# Swap by swap: a nanobody against a DUF7674 domain-containing protein

The target is a DUF7674 domain-containing protein from Bacteroidota.

Target sequence: MENNNWTNLNNNKIKPKEFFSELTIEFPDLKTEIENQDYKMVHFRMEFFSDYNILQIKTKNITELKRCFDFQETRIEKLNSDLINALNVSYCESLLLGECAKEMTEIIKLMPPKLKKIYVEYEEYYNGLRKS

Starting nanobody, with residues counted straight along the chain: QVQLQESGGGLVQAGGSLRLSCAASGSLSRFGSFGWYRQAPGKEREQVAGIFRSGVTDYADSVKGRFTISRDNDTVYLQMNSLKPEDTAVYYCAAKPIINRSGRIGVYYWGQGTQVTVSS

Co-folded model of the target and the binder:
Amino acid sequence: MENNNWTNLNNNKIKPKEFFSELTIEFPDLKTEIENQDYKMVHFRMEFFSDYNILQIKTKNITELKRCFDFQETRIEKLNSDLINALNVSYCESLLLGECAKEMTEIIKLMPPKLKKIYVEYEEYYNGLRKS
Amino acid sequence: QVQLQESGGGLVQAGGSLRLSCAASGSLSRFGSFGWYRQAPGKEREQVAGIFRSGVTDYADSVKGRFTISRDNDTVYLQMNSLKPEDTAVYYCAAKPIINRSGRIGVYYWGQGTQVTVSS
Repeated sequence: MENNNWTNLNNNKIKPKEFFSELTIEFPDLKTEIENQDYKMVHFRMEFFSDYNILQIKTKNITELKRCFDFQETRIEKLNSDLINALNVSYCESLLLGECAKEMTEIIKLMPPKLKKIYVEYEEYYNGLRKS
Repeated sequence: QVQLQESGGGLVQAGGSLRLSCAASGSLSRFGSFGWYRQAPGKEREQVAGIFRSGVTDYADSVKGRFTISRDNDTVYLQMNSLKPEDTAVYYCAAKPIINRSGRIGVYYWGQGTQVTVSS
């Protein structure tokens, strides 16, 4: 009867509407910009969260930056496919290629393990494209 | 000052197609993502499509399967197929700068808009 546990875990996936509702409760500064986007525009909503993370890097607000990373980390196992895709190509890419790209070699050291794994794998994927 | 310019709007019969273009002054490389928005009279502006530097795209439900956003180095496009009267709106291009010196989030540059009218 082990299949029942797997079925229950799969049914607990977080969908974009719930994810961004929780995000704007935890990070109220994002509420206006996120709610101005259609809830199905998952990549653009995630990009606003990336902007908030980048602002914390620029201003050296490490406590708030860790709060941002923890928000992602605690949800990674629960994300649906749309959110996983946005985590890679909106969130991780924005950090990798954005305004604070030079800082990311040190910022990676602050990431919790699941988030760090996703970021490093995306970085390797992206760097592989450039070398090809 | 306006750094984005839309073109390609016009009048089209239902079921027809239009292709919108958005040109930026200088290279598009200074922007991380682009979006197409629309606003019908008396309604709030809504985002209908977006594209990232990586080429990943995102669409509102109302246009998915009918609209395609794309870009080259100089221009962002919106191909609109199977147009319906409810697609009638002013369409705006928006671009998000990679470098944001304002200390705020949600900074976009906007075009002036191009009218799309779909008749029955």

Every structure and every effect on binding described here is a structure prediction model's reasonable guess, not a laboratory measurement.

## 1. S33→G

Each variant was built on the best-scoring design so far, the baseline, which at this point was the starting nanobody. Its S33, in CDR1, packed against the target's F44 and hydrogen-bonded to the target's E47. The swap was S33→G, which removes the side chain.

The variant scored far below the baseline, which stayed as it was. The model could no longer place the binder on the target with confidence. Glycine has no hydroxyl to offer E47, and that missing polar partner is the likely reason.

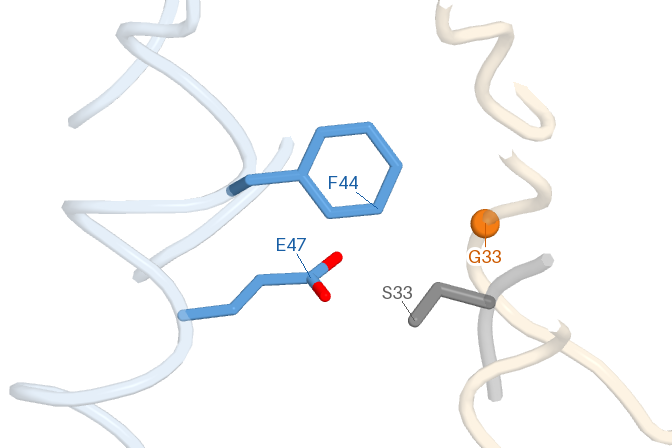
Close-up of S33→G near target residues F44 and E47, with the old side chain in gray, the new one in orange and the target's residues in blue. These views use one predicted model apiece and draw its polar contacts as dashes; the text counts only contacts that most of the models share.

## 2. F34→Y, G50→S, I51→F and V56→L

This variant changed one CDR1 residue, F34, and three in CDR2. F34 and I51 only grazed the target's F44, G50 sat lightly against M41 and F44, and V56 packed on H43 and V89.

By the score, the variant was inferior to the baseline, which was kept. The modelled binding pose was no longer reliable, so there were no new contacts to read. All four swaps add bulk, and crowding is a possible reason, but nothing here singles out one of them.

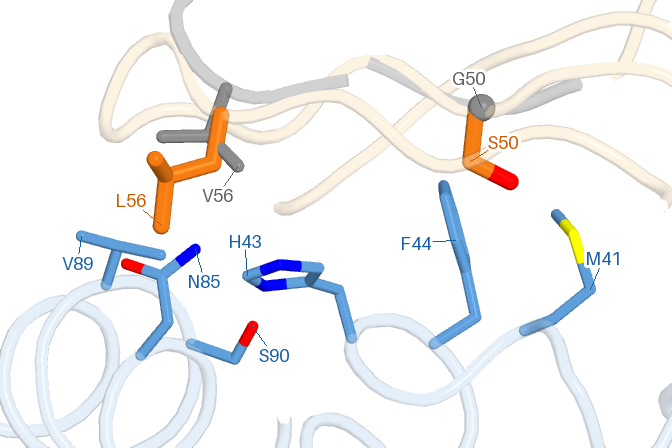
Close-up of V56→L and G50→S, laid onto the earlier design's pose, near target residues M41, H43, F44, N85, V89 and S90.

## 3. F52→L

F52, in CDR2, packed against four target residues: H43, F44, E47 and S90. The single swap was F52→L, from a large aromatic side chain to a smaller greasy one.

The calculation favored the swap, and L52 became part of the new baseline. The leucine still packed on H43, F44 and S90 but let go of E47. Elsewhere, the binder's R53 gained a hydrogen bond to the backbone of the target's L97, while I98 and I99 lost their packing on G98 and E99. Leucine probably suits this patch because it stays hydrophobic without pressing an aromatic ring against the charged E47.

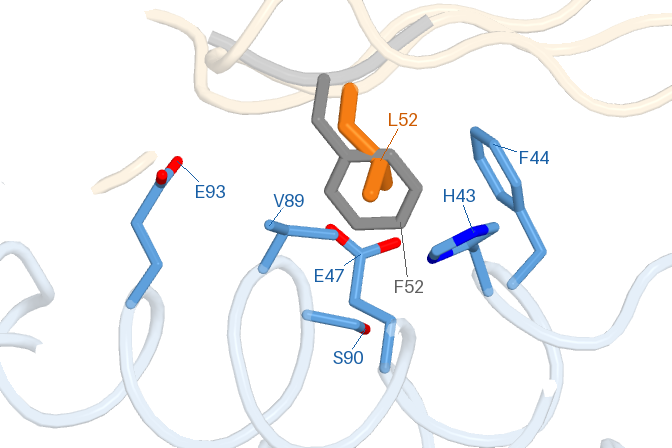
Close-up of F52→L near target residues H43, F44, E47, V89, S90 and E93.

## 4. P97→V

P97, near the start of CDR3, had no steady contact with the target. The swap was P97→V.

Predicted affinity was far lower, and the baseline kept its proline. The model lost its confident placement of the binder. Contacts cannot explain this, since P97 made none. Proline is more rigid than valine, so the swap may have loosened the shape of CDR3.

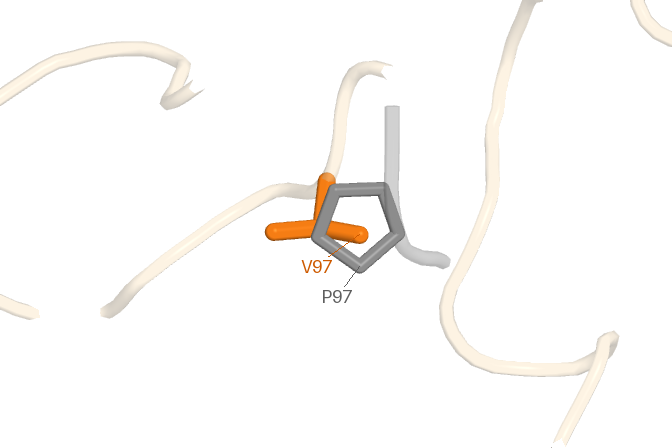
Close-up of P97→V, where no target residue is close enough to be drawn.

## 5. G32→Q, V56→I and I105→L

G32, in CDR1, had no steady target contact. V56, in CDR2, packed on the target's H43 and V89, and I105, in CDR3, packed on L30, E33 and D51. All three were replaced together.

The modelled interface improved, and the three swaps joined the baseline. Q32 now hydrogen-bonded to the target's E47 and D51, I56 kept both of V56's contacts, and L105 packed on F48, D51, Y52 and L55. A polar amide beside two acidic residues is a likely source of some of the gain, though the three swaps were not tested apart.

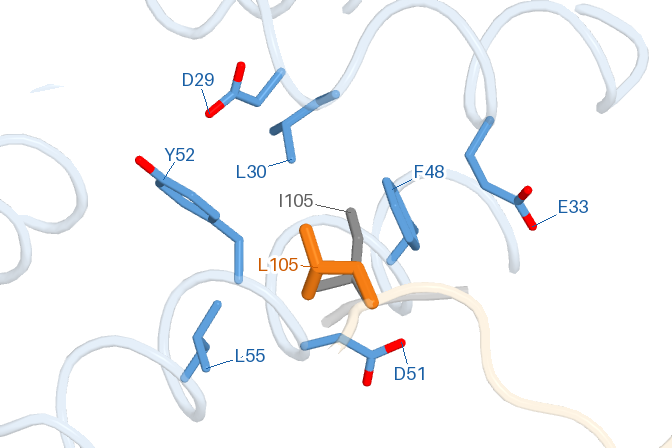
Close-up of I105→L near target residues D29, L30, E33, F48, D51, Y52 and L55.

## 6. I51→V, I98→Y, G103→V and L105→A

In CDR2, I51 only grazed the target's F44. The other three sit in CDR3: I98 packed on G98, G103 brushed L55, and L105 packed on F48, D51, Y52 and L55.

The modelled interface deteriorated badly, and the baseline was unchanged. Of L105's four partners, A105 kept only F48. Y98 moved to E99, V51 and V103 still made only slight contact, and the binder's K96 lost its packing on E47 and D51. Alanine is probably too small to fill the space leucine had occupied, although the other swaps may share the blame.

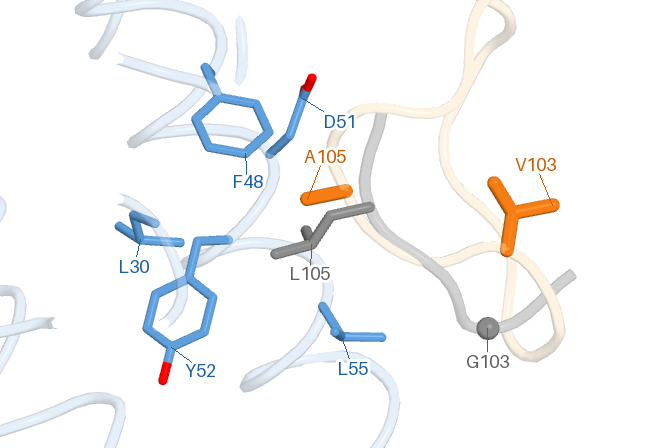
Close-up of L105→A and G103→V near target residues L30, F48, D51, Y52 and L55.

## 7. N100→E

N100, in CDR3, used its backbone to hydrogen-bond with the target's K58 and E99. The lone swap, N100→E, put a negative charge on a neutral side chain.

The calculation strongly disfavored it, and N100 stayed. E100 ended up against the target's E99, also negative, and the backbone hydrogen bonds were gone. Repulsion between like charges is the likely reason.

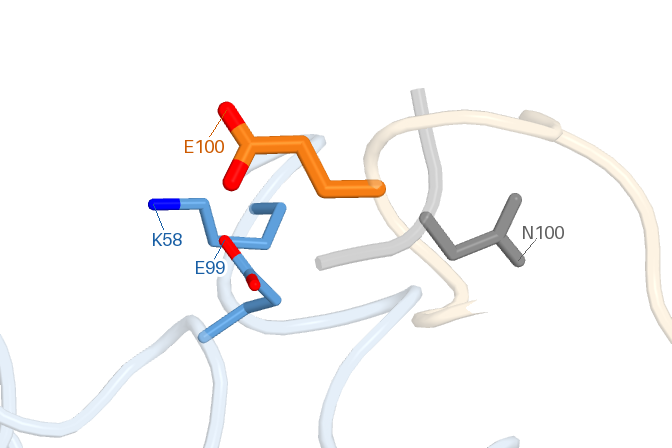
Close-up of N100→E near target residues K58 and E99.

## 8. G50→V, R53→N, D58→T and K96→Y

Three of these residues sit in CDR2. G50 grazed the target's M41 and F44, R53 grazed L97, and D58 packed on M41, H43 and F44 while its side chain hydrogen-bonded to the backbone of V42, H43 and F44. In CDR3, K96 formed salt bridges with E47 and D51.

The variant ranked far below the baseline, which stood. No trustworthy pose remained. D58→T and K96→Y each remove a charged group that had been well engaged, so either could have contributed, but the set cannot be untangled.

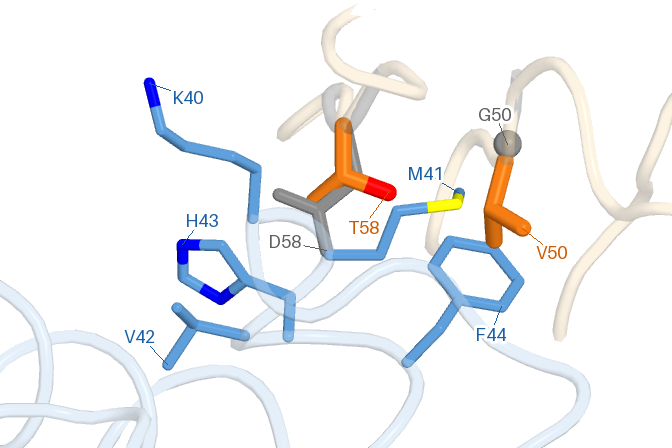
Close-up of D58→T and G50→V, laid onto the earlier design's pose, near target residues K40, M41, V42, H43 and F44.

## 9. L52→Y, I98→V, G103→D and Y108→K

L52, in CDR2, packed on the target's F44. In CDR3, I98 packed on G98, G103 brushed L55, and Y108 hydrogen-bonded to E33.

Predicted affinity fell a long way, so the baseline held. Yet Y52 packed on H43, F44, E47 and S90 and hydrogen-bonded to S90 and to the backbone of H43, while K108 formed a salt bridge with E33. V98 and D103 made only light contact, and Q32 lost its packing on E47 and its hydrogen bond to D51. The new contacts do not explain so large a drop; the weakened hold of Q32 may be part of it.

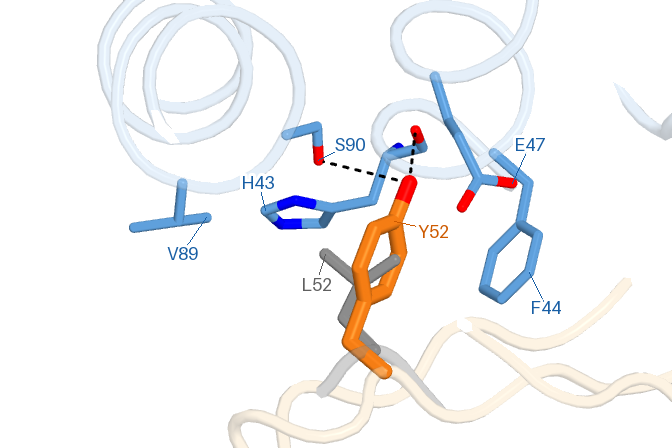
Close-up of L52→Y near target residues H43, F44, E47, V89 and S90.

## 10. G50→R, L52→Y, I56→L and I98→V

Here three CDR2 residues changed along with one in CDR3. G50 grazed the target's M41 and F44, L52 packed on F44, I56 packed on H43 and V89, and I98 packed on G98.

By the score this was far inferior, and none of the swaps was kept. The whole modelled pose shifted. R50 formed a salt bridge with E47, Y52 reached H43, V89 and E93, L56 packed on Y125, and V98 made only light contact. Q32 lost its contacts with E47 and D51. The larger side chains at 50 and 52 may have pushed the binder out of its earlier position.

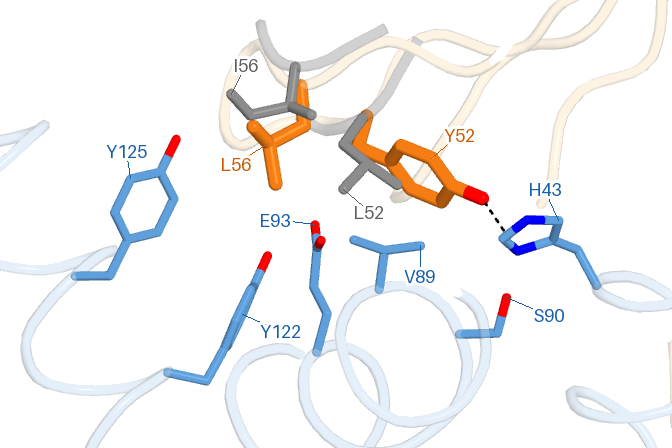
Close-up of L52→Y and I56→L, with the old binder laid onto the new pose, near target residues H43, V89, S90, E93, Y122 and Y125.

## 11. G50→F, Y59→R and G106→E

All three residues touched the target only lightly: in CDR2, G50 at M41 and F44 and Y59 at K40 and M41; in CDR3, G106 at F48.

The variant scored far below the baseline, which carried on unaltered. The model found no dependable pose. R59 would bring a positive charge near the target's K40, which is one possible reason, but bulk at 50 or the new acid at 106 could matter as much.

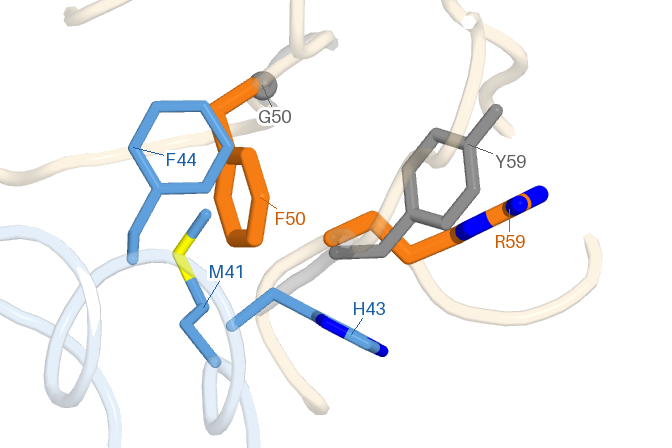
Close-up of G50→F and Y59→R, laid onto the earlier design's pose, near target residues M41, H43 and F44.

## 12. S33→Y, K96→Y and I98→Q

S33, in CDR1, packed on the target's F44 and hydrogen-bonded to E47. In CDR3, K96 held salt bridges to E47 and D51, and I98 packed on G98.

The modelled interface was much worse, and the baseline remained in place. The pose shifted: Y33 packed on Q37, F44 and F48, Y96 turned to E33 and F48, and Q98 barely met D51. Tyrosine cannot supply the positive charge that K96 had set between two acids, a likely contributor to the drop.

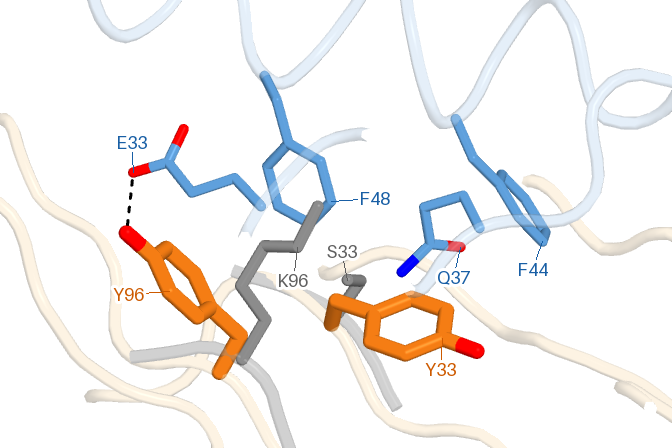
Close-up of K96→Y and S33→Y, with the old binder laid onto the new pose, near target residues E33, Q37, F44 and F48.

## 13. Q32→Y, I99→F and N100→H

Q32, in CDR1, hydrogen-bonded to the target's E47 and D51. In CDR3, I99 packed on E99, and N100 made backbone hydrogen bonds to K58 and E99.

The calculation disfavored this set heavily, and the baseline did not move. F99 kept E99 and added L55, but Y32 and H100 had no steady contact with the target. Losing Q32's polar link to the two acids probably cost more than F99 gained.

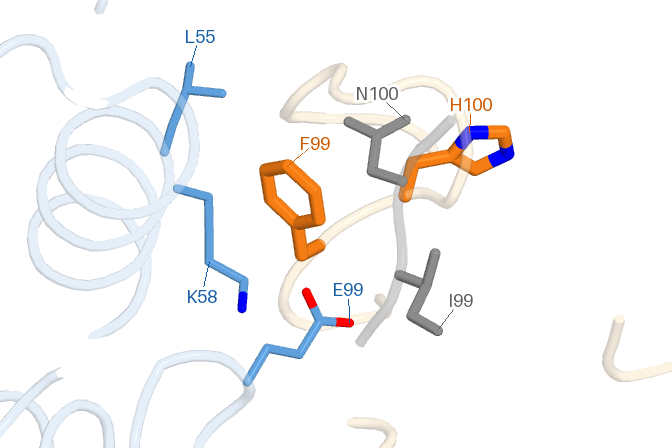
Close-up of I99→F and N100→H, with the old binder laid onto the new pose, near target residues L55, K58 and E99.

## 14. D58→E

D58, in CDR2, packed on the target's M41, H43 and F44, and its side chain hydrogen-bonded to the backbone of V42, H43 and F44. The only swap was D58→E, which lengthens the side chain and keeps the acid.

The two designs scored about the same, and the baseline kept D58. E58 held every one of those contacts and added packing on V42. The preserved acidic group likely explains the tie.

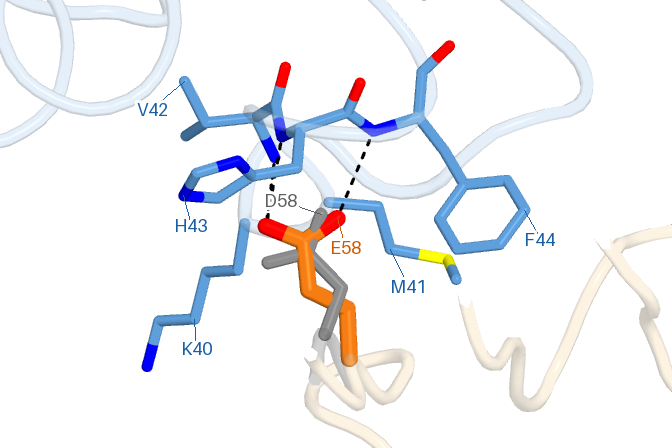
Close-up of D58→E near target residues K40, M41, V42, H43 and F44.

## 15. Y59→L

Y59, at the end of CDR2, grazed the target's K40 and M41. It was replaced alone, by leucine.

The score was essentially level, so the baseline kept its tyrosine. L59 made the same faint contacts. A side chain that touches so little probably has little to lose.

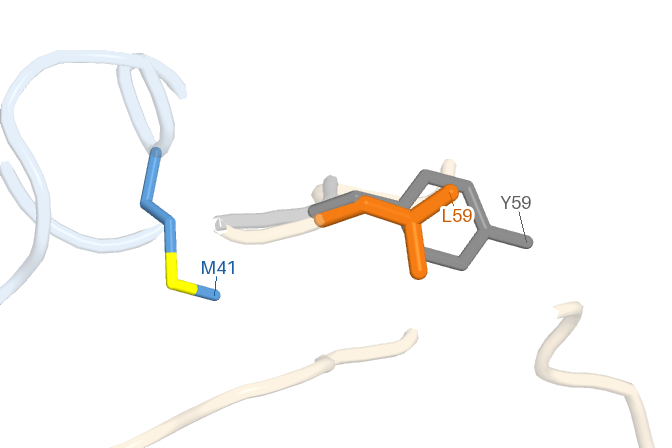
Close-up of Y59→L near target residue M41.

## 16. F34→M, I56→A, K96→N and Y108→N

F34, in CDR1, grazed the target's F44, and I56, in CDR2, packed on H43 and V89. In CDR3, K96 held salt bridges to E47 and D51, and Y108 hydrogen-bonded to E33.

Predicted affinity was far lower, and the baseline survived intact. The pose could not be modelled with confidence. Asparagine lacks lysine's charge and alanine lacks isoleucine's bulk; both losses are plausible causes, and the variant does not separate them.

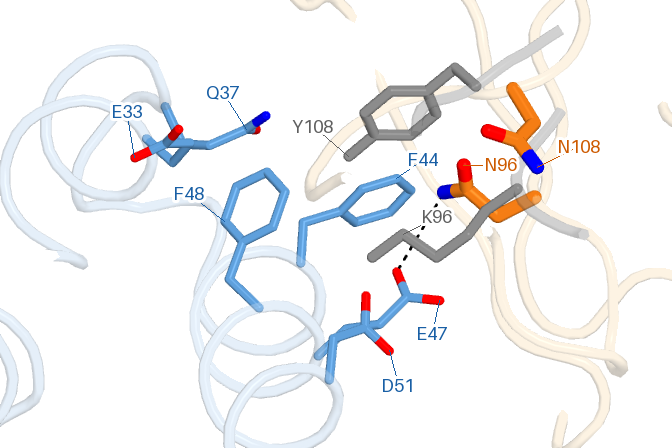
Close-up of K96→N and Y108→N near target residues E33, Q37, F44, E47, F48 and D51.

## 17. F34→S, Y59→L, N100→Q and G103→T

F34 grazed the target's F44, and Y59 grazed K40 and M41. In CDR3, N100 made backbone hydrogen bonds to K58 and E99, and G103 brushed L55.

This variant scored above the baseline and replaced it, with all four swaps carried forward. S34 and L59 touched the target as lightly as before, Q100 only grazed E99, and T103 brushed L55, K58 and T59. Elsewhere, the binder's Y37 gained a hydrogen bond to E33, and D58 gained one to H43. Y59→L had been neutral alone, so the gain probably came from the other swaps or the combination; the contacts do not say which.

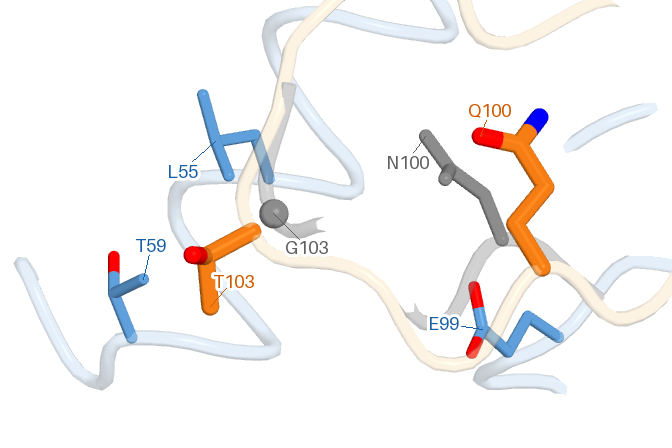
Close-up of N100→Q and G103→T near target residues L55, T59 and E99.

## 18. S34→F, D58→E and R101→E

S34 grazed the target's F44. D58 packed on M41, H43 and F44 and hydrogen-bonded to H43 and to the backbone of V42 and H43. R101, in CDR3, made a backbone hydrogen bond to E99.

The variant was inferior by the score, and the baseline stood. F34 still only grazed F44, and E58 kept its packing but lost the bond to H43's side chain. E101 had no steady contact. A new negative charge near the target's E99 is a likely factor, though three swaps came together.

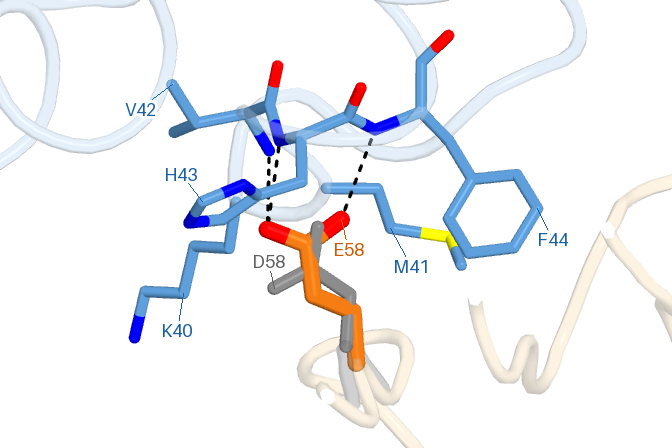
Close-up of D58→E near target residues K40, M41, V42, H43 and F44.

## The best-scoring design

Variant 17 remained the best of all, scoring far above the starting nanobody. It combines G32→Q, F34→S, F52→L, V56→I, Y59→L, N100→Q, G103→T and I105→L.

Final sequence: QVQLQESGGGLVQAGGSLRLSCAASGSLSRFQSSGWYRQAPGKEREQVAGILRSGITDLADSVKGRFTISRDNDTVYLQMNSLKPEDTAVYYCAAKPIIQRSTRLGVYYWGQGTQVTVSS

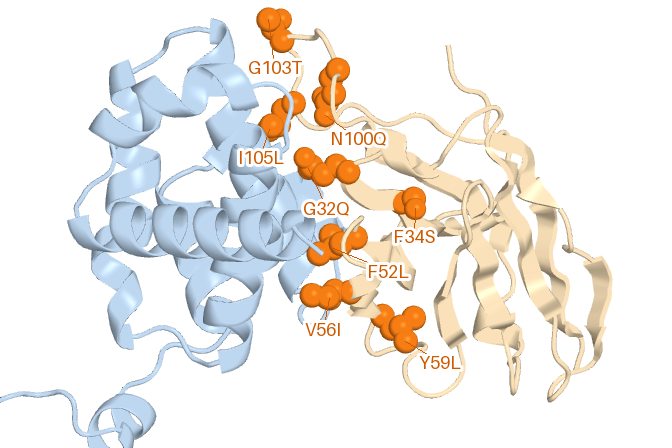
The whole final complex, with the target in pale blue, the binder in pale orange and the side chains that differ from the start as orange spheres.

## What this target wants from a binder

The predictions favor a positive charge facing the target's acidic pair, E47 and D51. K96 fills that role, and every variant that replaced it scored far lower, always alongside other swaps. Small polar side chains help around it: S33, whose loss to glycine alone was costly, and probably Q32.

Next to the acids, the target's H43, F44 and V89 favor compact hydrophobic side chains. Leucine at 52 beat phenylalanine in a direct test, and both sets that put tyrosine there fell far behind. Isoleucine at 56 and leucine at 105 came in with a better-scoring set, and the sets that cut either to alanine did much worse. At 58, an acid that can hydrogen-bond to the target's backbone around V42 and H43 is the safe choice; aspartate and glutamate tied when compared alone.

Near the target's E99, avoid adding negative charge. Glutamate at 100 was clearly disfavored by itself, while neutral glutamine was accepted as part of a better set. P97 is best left alone despite touching nothing, and G50 is probably best left too, since every set that enlarged it lost ground. Finally, new contacts are not enough: tyrosine at 52 made plenty, in variants that still scored far below the baseline.